Mutating a nanobody against a bacterial LSM domain-containing protein

Target, a bacterial LSM domain-containing protein: MPSSQEIAAMIPRLGRGARINLKLVDGGEVLGTLYGLFDDQVFFEEEEIGPIDLDRIEDLLVRVHSEQPGDPAA

Starting nanobody, numbered sequentially like the target: QVQLQESGGGLVQPGGSLRLSCAASGSTSRIRTEGWYRQAPGKQRELVAAIASTGSTLYADSVKGRFTISRDNAKNTVYLQMNSLKPEDTAVYYCTAVLYGSSPYYWGQGTQVTVSS

Backbone model:
């Protein structure tokens, strides 16, 4: 399980627009389009997804479209 | 358990200024982040600015240098000072708040800002 510091370091490298899945400490999950990190909260492009406190995030998974044939990176 | 009331919208000429206010009531001590979103006709709602309880601020690139968000904690009121307004700033502006932890979004009713000659 990455630490909150490791998750925070990932956000700038992924950049705005990355498709991510956040696994929360309470067992919940949030799938959305990354806007960025602000004041230890992860913001999403989707207006219906509220900012998620960094300390509530257990894991962050990056989603890659299976229909992206020119990019073999996983 | 937070209610938000916007005010200060209106009609202004290009290059003009306007100050929006958002008064919060209810469980205001639990607010972590307040912000402003806007929705122009035919567009998706977009983040304009945010201010954390720590005082840190965030701005959309399209408004940096022109808009300033601030908070008066004694009045539980957040302000958006909008300078050098452009026709592209025409939108309904919504105040929003998020509480500490996982909380629902709280939204105001919106206030219309129209920038036109």
């Amino acid at each position: 399980m990455p630490s909150s510091q490791e998750i925070a370091a990932m956000i700038p490298r992924l950049g705005r627009g990355a498709r991510i899945n956040l696994k929360l400490v309470d067992g919940g999950e949030v799938l959305g389009t990354l806007y960025g990190l602000f004041d230890d909260q992860v913001f999403f492009e989707e207006e219906e997804i509220g900012p998620i406190d960094l300390d509530r995030i257990e894991d962050l998974l990056v989603r890659v479209h299976s229909e992206q044939p020119g990019d073999p990176a996983a | 358990q937070v209610q938000l009331q916007e005010s200060g919208g209106g009609l202004v000429q290009p290059g003009g200024s306007l100050r929006l206010s958002c008064a919060a009531s209810g469980s205001t001590s639990r607010i972590r982040t307040e912000g402003w979103y806007r929705q122009a006709p035919g567009k998706q709602r977009e983040l304009v600015a945010a201010i954390a309880s720590t005082g840190s601020t965030l701005y959309a690139d399209s408004v940096k240098g022109r808009f300033t968000i601030s908070r008066d904690n004694a009045k539980n009121t957040v302000y958006l000072q909008m300078n050098s307004l452009k026709p592209e700033d025409t939108a309904v502006y919504y105040c929003t708040a998020v509480l500490y932890g996982s909380s629902p979004y709280y939204w105001g009713q919106g206030t219309q800002v129209t920038v036109s000659s």

All structures and outcomes below were computed, not measured.

1. Ala50Gly + Tyr100Asp was made in the starting nanobody, the first parent. Ala50 in CDR2 rested on the target's Phe38, while Tyr100 in CDR3 had no consistent contact. Predicted affinity was much lower, and the variant could not be placed reliably on the target. Glycine removes a methyl group from beside an aromatic ring, and aspartate brings negative charge toward an acidic site, so either may have been responsible.

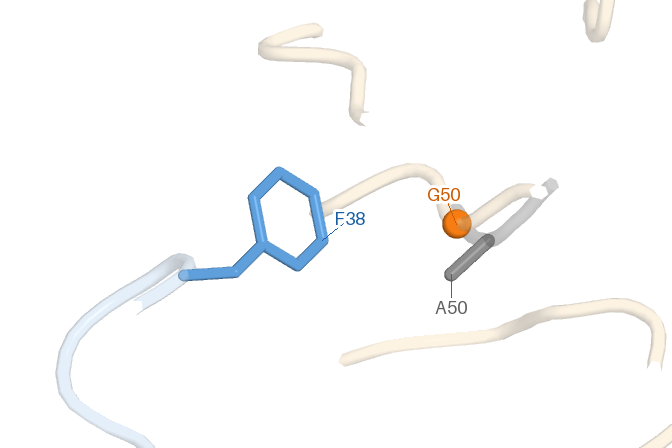
Ala50Gly beside target Phe38, with the old side chain in gray, the new in orange and target residues in blue. Each close-up shows one of several predicted models, with close polar atoms joined by dashes; the text goes by what most predictions agree on, which may be fewer bonds.

2. Thr33Ile + Tyr105Leu changed two loops. Thr33 in CDR1 hydrogen-bonded to the target's Gln41, and Tyr105 in CDR3 lay against its Gly50 and Pro51. Predicted affinity came out much lower, with no dependable binding mode. Isoleucine lacks threonine's hydroxyl and leucine lacks a flat ring, so both contacts probably suffered.

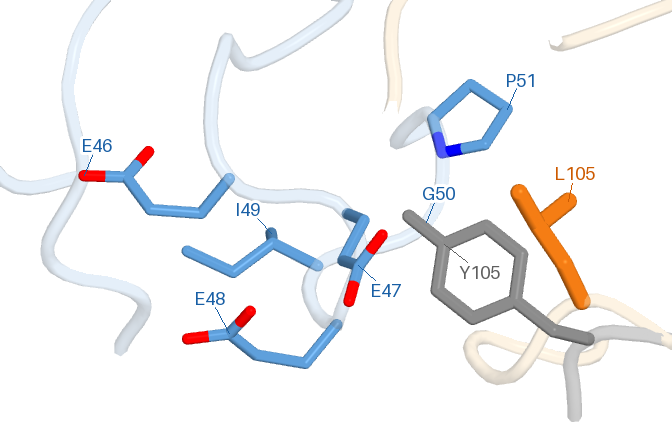
Tyr105Leu overlaid on the parent's pose, with target residues Glu46 to Pro51.

3. Arg32Lys + Thr33Asn altered neighbors in CDR1. Arg32 formed a salt bridge with the target's Asp53, hydrogen-bonded to the backbone of Asp39 and leaned on Gln41, which was also Thr33's partner. Predicted affinity was lower, and the pose was uncertain. Lysine keeps the charge but may not bridge several partners as arginine's guanidinium group can, though the asparagine could also have contributed.

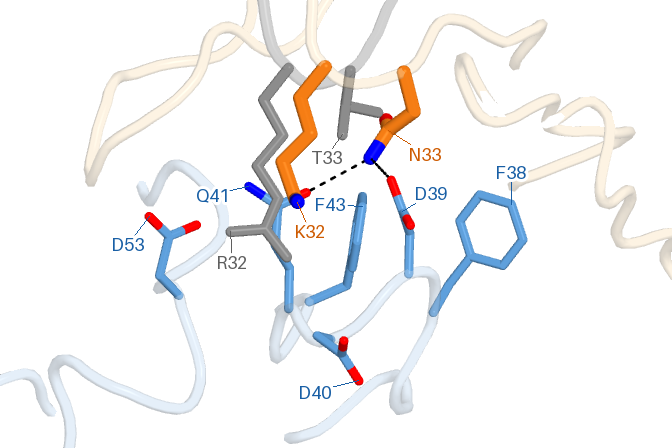
Arg32Lys + Thr33Asn near target Asp39, Gln41 and Asp53.

4. Leu58Arg replaced a CDR2 side chain that packed against the target's Phe38. The variant had much lower predicted affinity and no convincing pose. Although the target is acidic overall, this patch is aromatic, and a charged group was probably a poor substitute for a hydrophobic one.

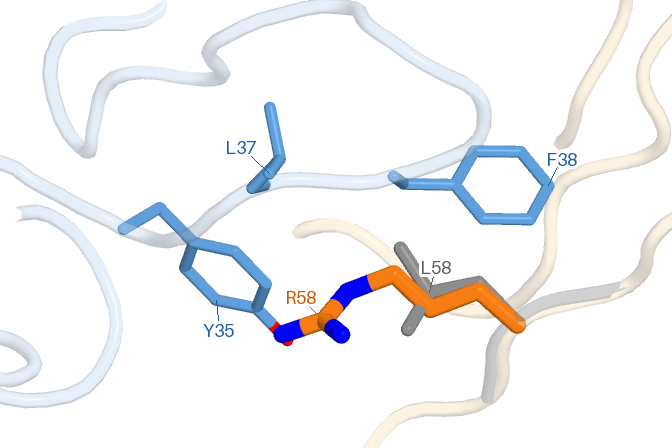
Leu58Arg overlaid on the parent's pose, near target Tyr35, Leu37 and Phe38.

5. Leu58Met changed the same leucine, which touched only the target's Phe38. Predicted affinity was higher, and this variant became the parent. Methionine kept that contact and also reached the target's Tyr35. Its flexible, unbranched chain likely spanned the two rings better while remaining nonpolar.

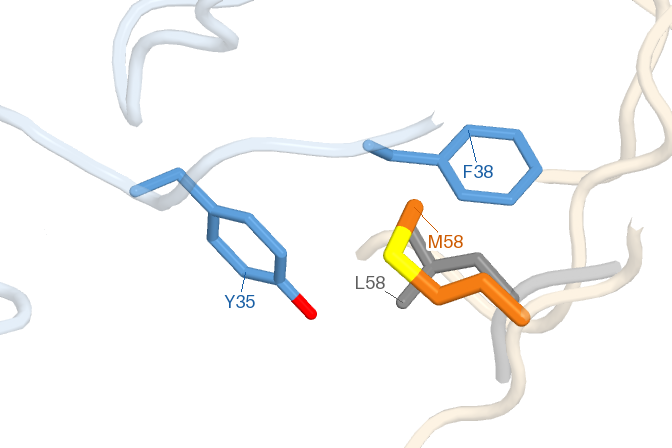
Leu58Met with target Tyr35 and Phe38.

6. Pro104Ala + Tyr105Trp lay in CDR3. Pro104 made no lasting contact, and in this parent Tyr105 touched the target's Glu47, Gly50 and Pro51. Predicted affinity was much higher, so both mutations were carried forward. Trp105 covered the target's Phe43 as well as Gly50 and Pro51, giving up Glu47, while Ala104 just grazed Gly50. The larger indole ring plausibly buried more nonpolar surface, but removing proline may also have let the loop settle differently.

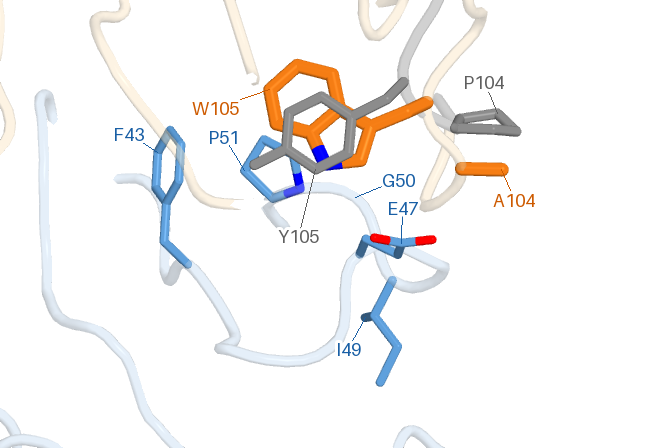
Pro104Ala + Tyr105Trp with target Phe43, Glu47, Ile49, Gly50 and Pro51.

7. Val98Phe + Gly101Tyr put two aromatic rings into CDR3. Val98 sat against the target's Pro51, and Gly101 brushed its Arg56. The result was much lower predicted affinity. Phe98 touched Pro51 and Gln41 on the target, but Tyr101 found no steady partner. The nanobody also lost the backbone hydrogen bond from Ser103 to target Gly50, and the packing of Leu47 on target Phe43 and Trp107 on target Glu47. Such scattered losses suggest that the added bulk shifted the interface.

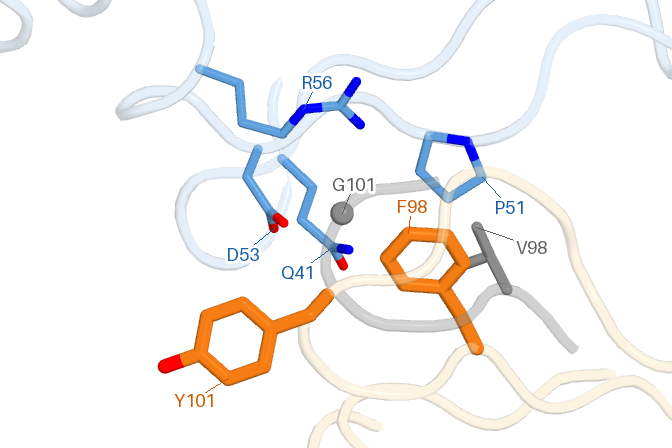
Val98Phe + Gly101Tyr near target Gln41, Pro51, Asp53 and Arg56.

8. Arg32Gly + Ser102Phe paired CDR1 with CDR3. Arg32 now made salt bridges to the target's Asp39 and Asp53, besides its backbone hydrogen bond and contact with Gln41, whereas Ser102 scarcely reached the target's Pro51. Predicted affinity was much lower, and no reliable complex emerged. Deleting such a well-connected side chain is the likelier cause, although the phenylalanine was not tested alone.

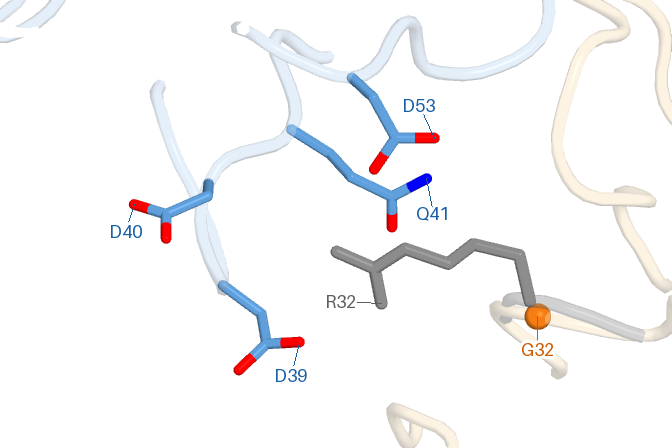
Arg32Gly overlaid on the parent's pose, with target Asp39, Asp40, Gln41 and Asp53.

9. Ala50Ile + Trp105Glu changed the alanine against the target's Phe38 and the tryptophan over its Phe43, Gly50 and Pro51. This pair gave much lower predicted affinity and left the binding mode unresolved. Glutamate would replace a broad ring with a negative charge near the target's Glu47 and Glu48, which probably hurt. The effect of the branched isoleucine could not be separated.

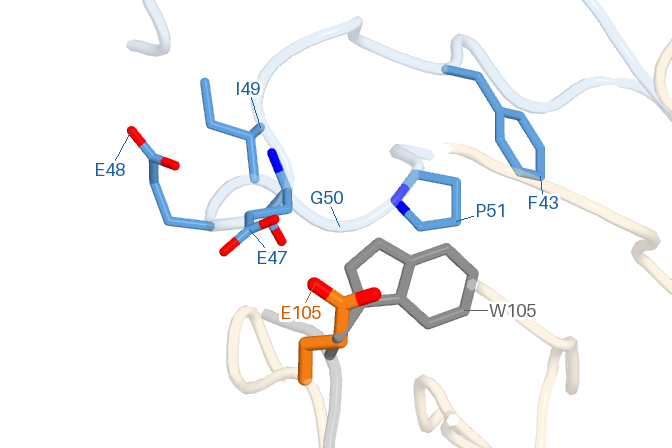
Trp105Glu overlaid on the parent's pose, with target Phe43 and Glu47 to Pro51.

10. Met58Leu + Trp105Tyr restored two starting residues. In the parent, Met58 touched the target's Tyr35, Phe38 and Phe43, and Trp105 touched its Phe43, Gly50 and Pro51. Predicted affinity was lower. Leu58 kept only Phe38, and Tyr105 lay along Glu47, Ile49, Gly50 and Pro51. Neither reached Phe43, which suggests that covering the target's aromatic patch mattered more than extra contact with this loop.

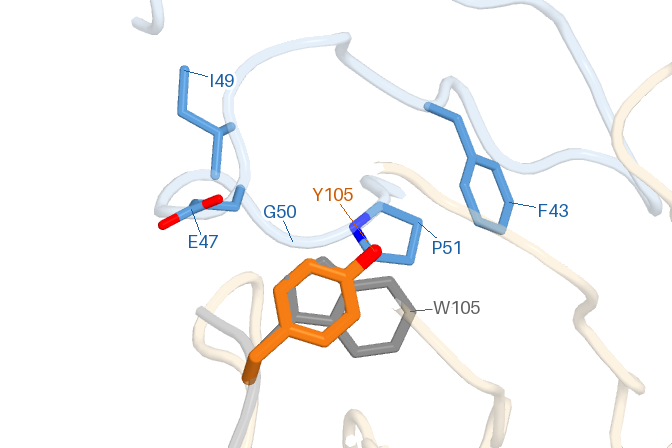
Trp105Tyr with target Phe43, Glu47, Ile49, Gly50 and Pro51.

11. Thr33Asn + Thr54Ser exchanged two threonines for other polar residues. Thr33 hydrogen-bonded to the target's Gln41, while Thr54 in CDR2 both hydrogen-bonded to and packed against its Asp39. Predicted affinity ended much lower. Asn33 kept the Gln41 bond, added one to Asp39 and touched Phe38, but Ser54 held no steady contact. The nanobody's Ser56 also let go of target Phe38 and Asp39, and its Leu47 left target Phe43. Threonine's methyl may have steadied CDR2, or Asn33 may have competed for Asp39.

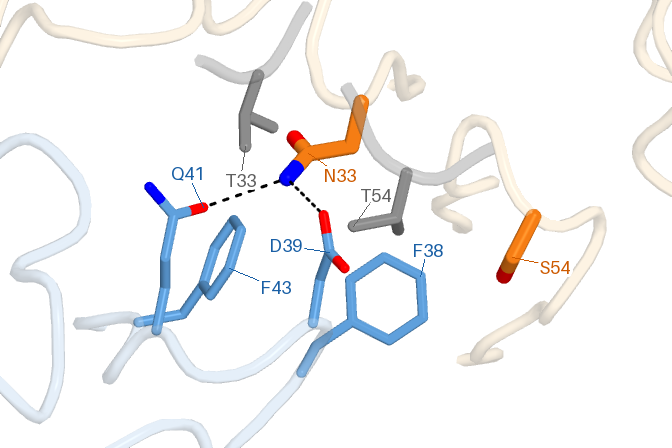
Thr33Asn + Thr54Ser with target Phe38, Asp39, Gln41 and Phe43.

12. Ala52Ile + Ser102Ile introduced two isoleucines. Ala52 in CDR2 lay against the target's Phe38 and Asp39, and Ser102 was only marginally in contact with its Pro51. Predicted affinity was much lower, without a trustworthy pose. A branched side chain may have been too large for the space at position 52, though the CDR3 mutation could also have interfered.

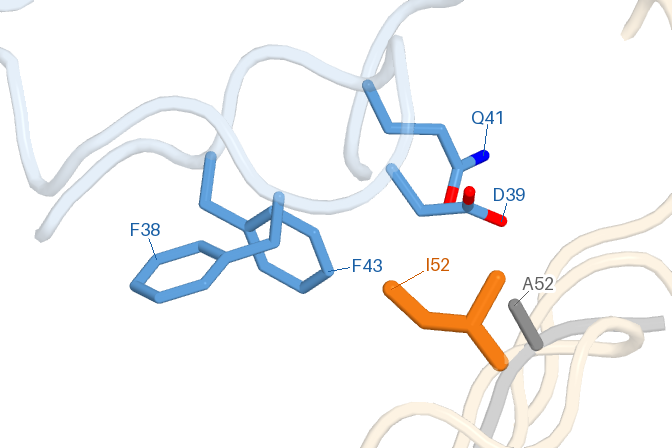
Ala52Ile near target Phe38, Asp39, Gln41 and Phe43.

13. Thr33Phe changed only the threonine that hydrogen-bonded to the target's Gln41. On its own, it gave much lower predicted affinity and no well-defined complex. Phenylalanine cannot make that bond and probably crowded the site. Having the target's Phe38 and Phe43 nearby was not enough to make an aromatic ring useful here.

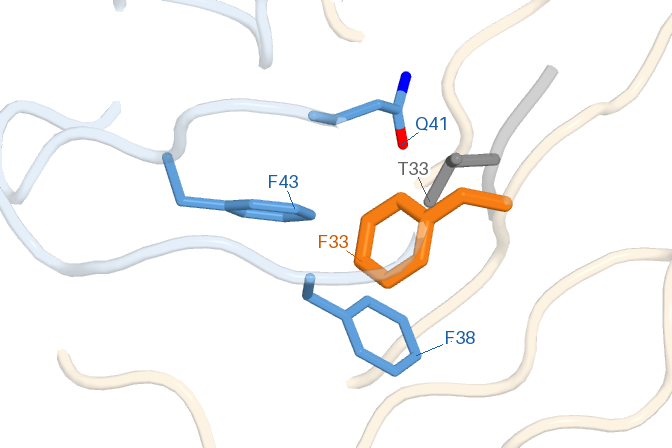
Thr33Phe near target Phe38, Gln41 and Phe43.

14. Val98Ser + Ala104Phe altered CDR3, where Val98 rested on the target's Pro51 and Ala104 grazed its Gly50. Predicted affinity was higher, and the variant became the parent. Ser98 still touched Pro51, while Phe104 only skimmed Glu48, Ile49 and Gly50. Elsewhere in the nanobody, Thr33 gained contact with target Pro51 and Ser103 gained a hydrogen bond to target Arg56. The benefit may therefore have been indirect, through a better-seated loop, and neither mutation can be credited alone.

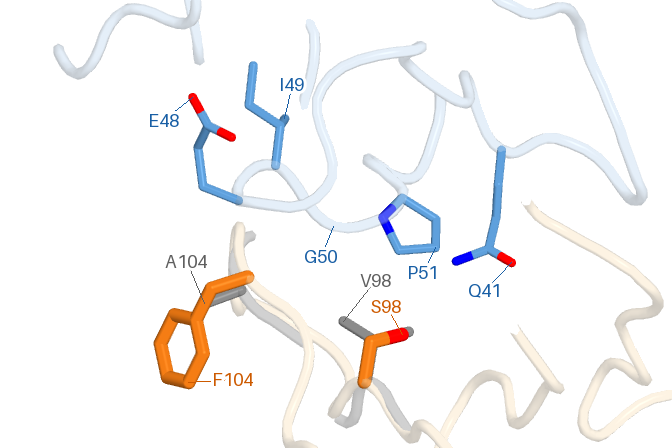
Val98Ser + Ala104Phe with target Gln41 and Glu48 to Pro51.

15. Ala50Trp + Gly101Glu enlarged two small residues. In this parent, Ala50 touched the target's Phe43, and the backbone of Gly101 hydrogen-bonded to its Arg56. Predicted affinity was lower. Glu101 kept that bond but formed no salt bridge, and Trp50 spread over target Tyr35, Phe38 and Phe43. The nanobody's Thr33 gained Phe43, and its Trp105 gained a hydrogen bond to the backbone of target Ile49. However, Met58 lost Tyr35 and Phe43, and Leu47 lost Phe43, so the new ring seemed to displace existing packing.

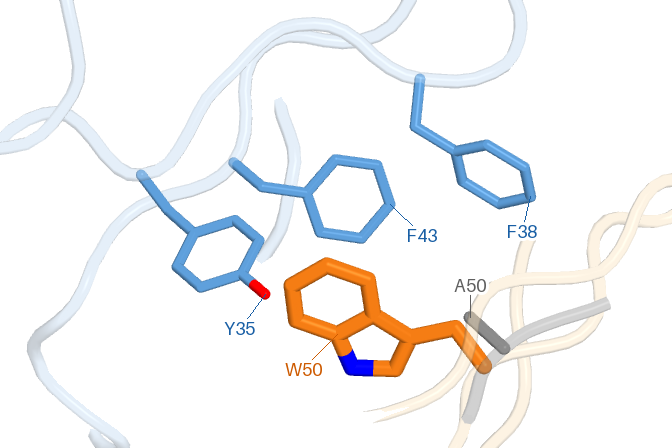
Ala50Trp with target Tyr35, Phe38 and Phe43.

16. Phe104Glu replaced the ring that lightly touched the target's Glu48, Ile49 and Gly50. This mutation left predicted affinity lower. Glu104 brushed only Gly50, and the nanobody lost the contact of Thr33 with target Pro51 and the backbone bond from Gly101 to target Arg56. Repulsion from the acidic loop, or loss of a ring that helped position CDR3, could explain this.

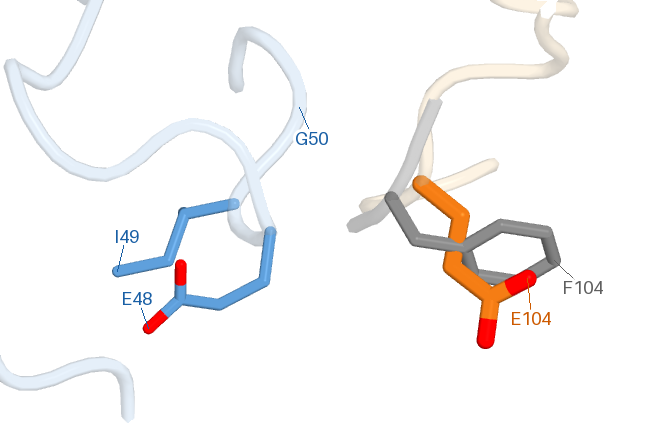
Phe104Glu beside target Glu48, Ile49 and Gly50.

The best design was variant 14, which differed from the start by Leu58Met + Val98Ser + Pro104Phe + Tyr105Trp. Its interface was confidently modelled, and its predicted affinity was much higher than the starting nanobody's.

Final sequence: QVQLQESGGGLVQPGGSLRLSCAASGSTSRIRTEGWYRQAPGKQRELVAAIASTGSTMYADSVKGRFTISRDNAKNTVYLQMNSLKPEDTAVYYCTASLYGSSFWYWGQGTQVTVSS

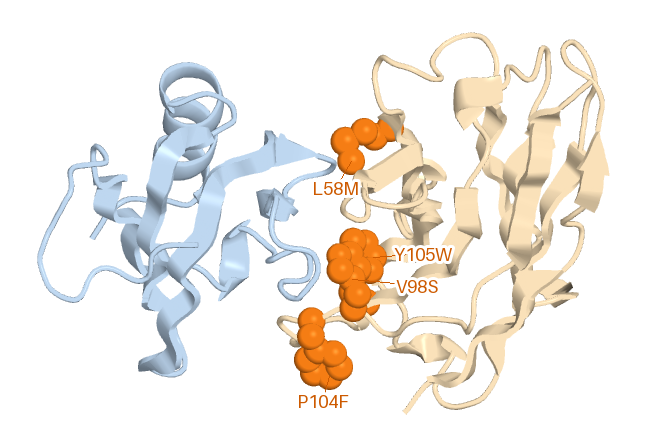
The final complex, with the target in pale blue, the nanobody in pale orange and the side chains that differ from the start as orange spheres.

The predictions favored nonpolar cover for the target's Tyr35, Phe38 and Phe43. On the nanobody, this came from a flexible Met58, supported by Leu47 and small alanines at 50 and 52, and from a broad Trp105 that also lay over the target's Gly50 and Pro51. Around this core, they favored retaining the polar anchors: Arg32 for the target's Asp39 and Asp53, a small hydroxyl-bearing Thr33 for Gln41, and Thr54 and Ser56 for Asp39. In CDR3, a small Ser98 and an aromatic Phe104 worked as a pair, while residues 101 to 103 hydrogen-bonded to the target's Arg56 and Gly50, largely through backbone.

The predictions disfavored arginine at nanobody position 58, phenylalanine at 33 and glutamate at 104. Less certainly, because the mutations came in pairs, they disfavored replacing Arg32, putting leucine or glutamate at 105, and adding bulk at 50, 52, 98, 101 or 102. Overall, they favored new contacts that left the existing ones in place.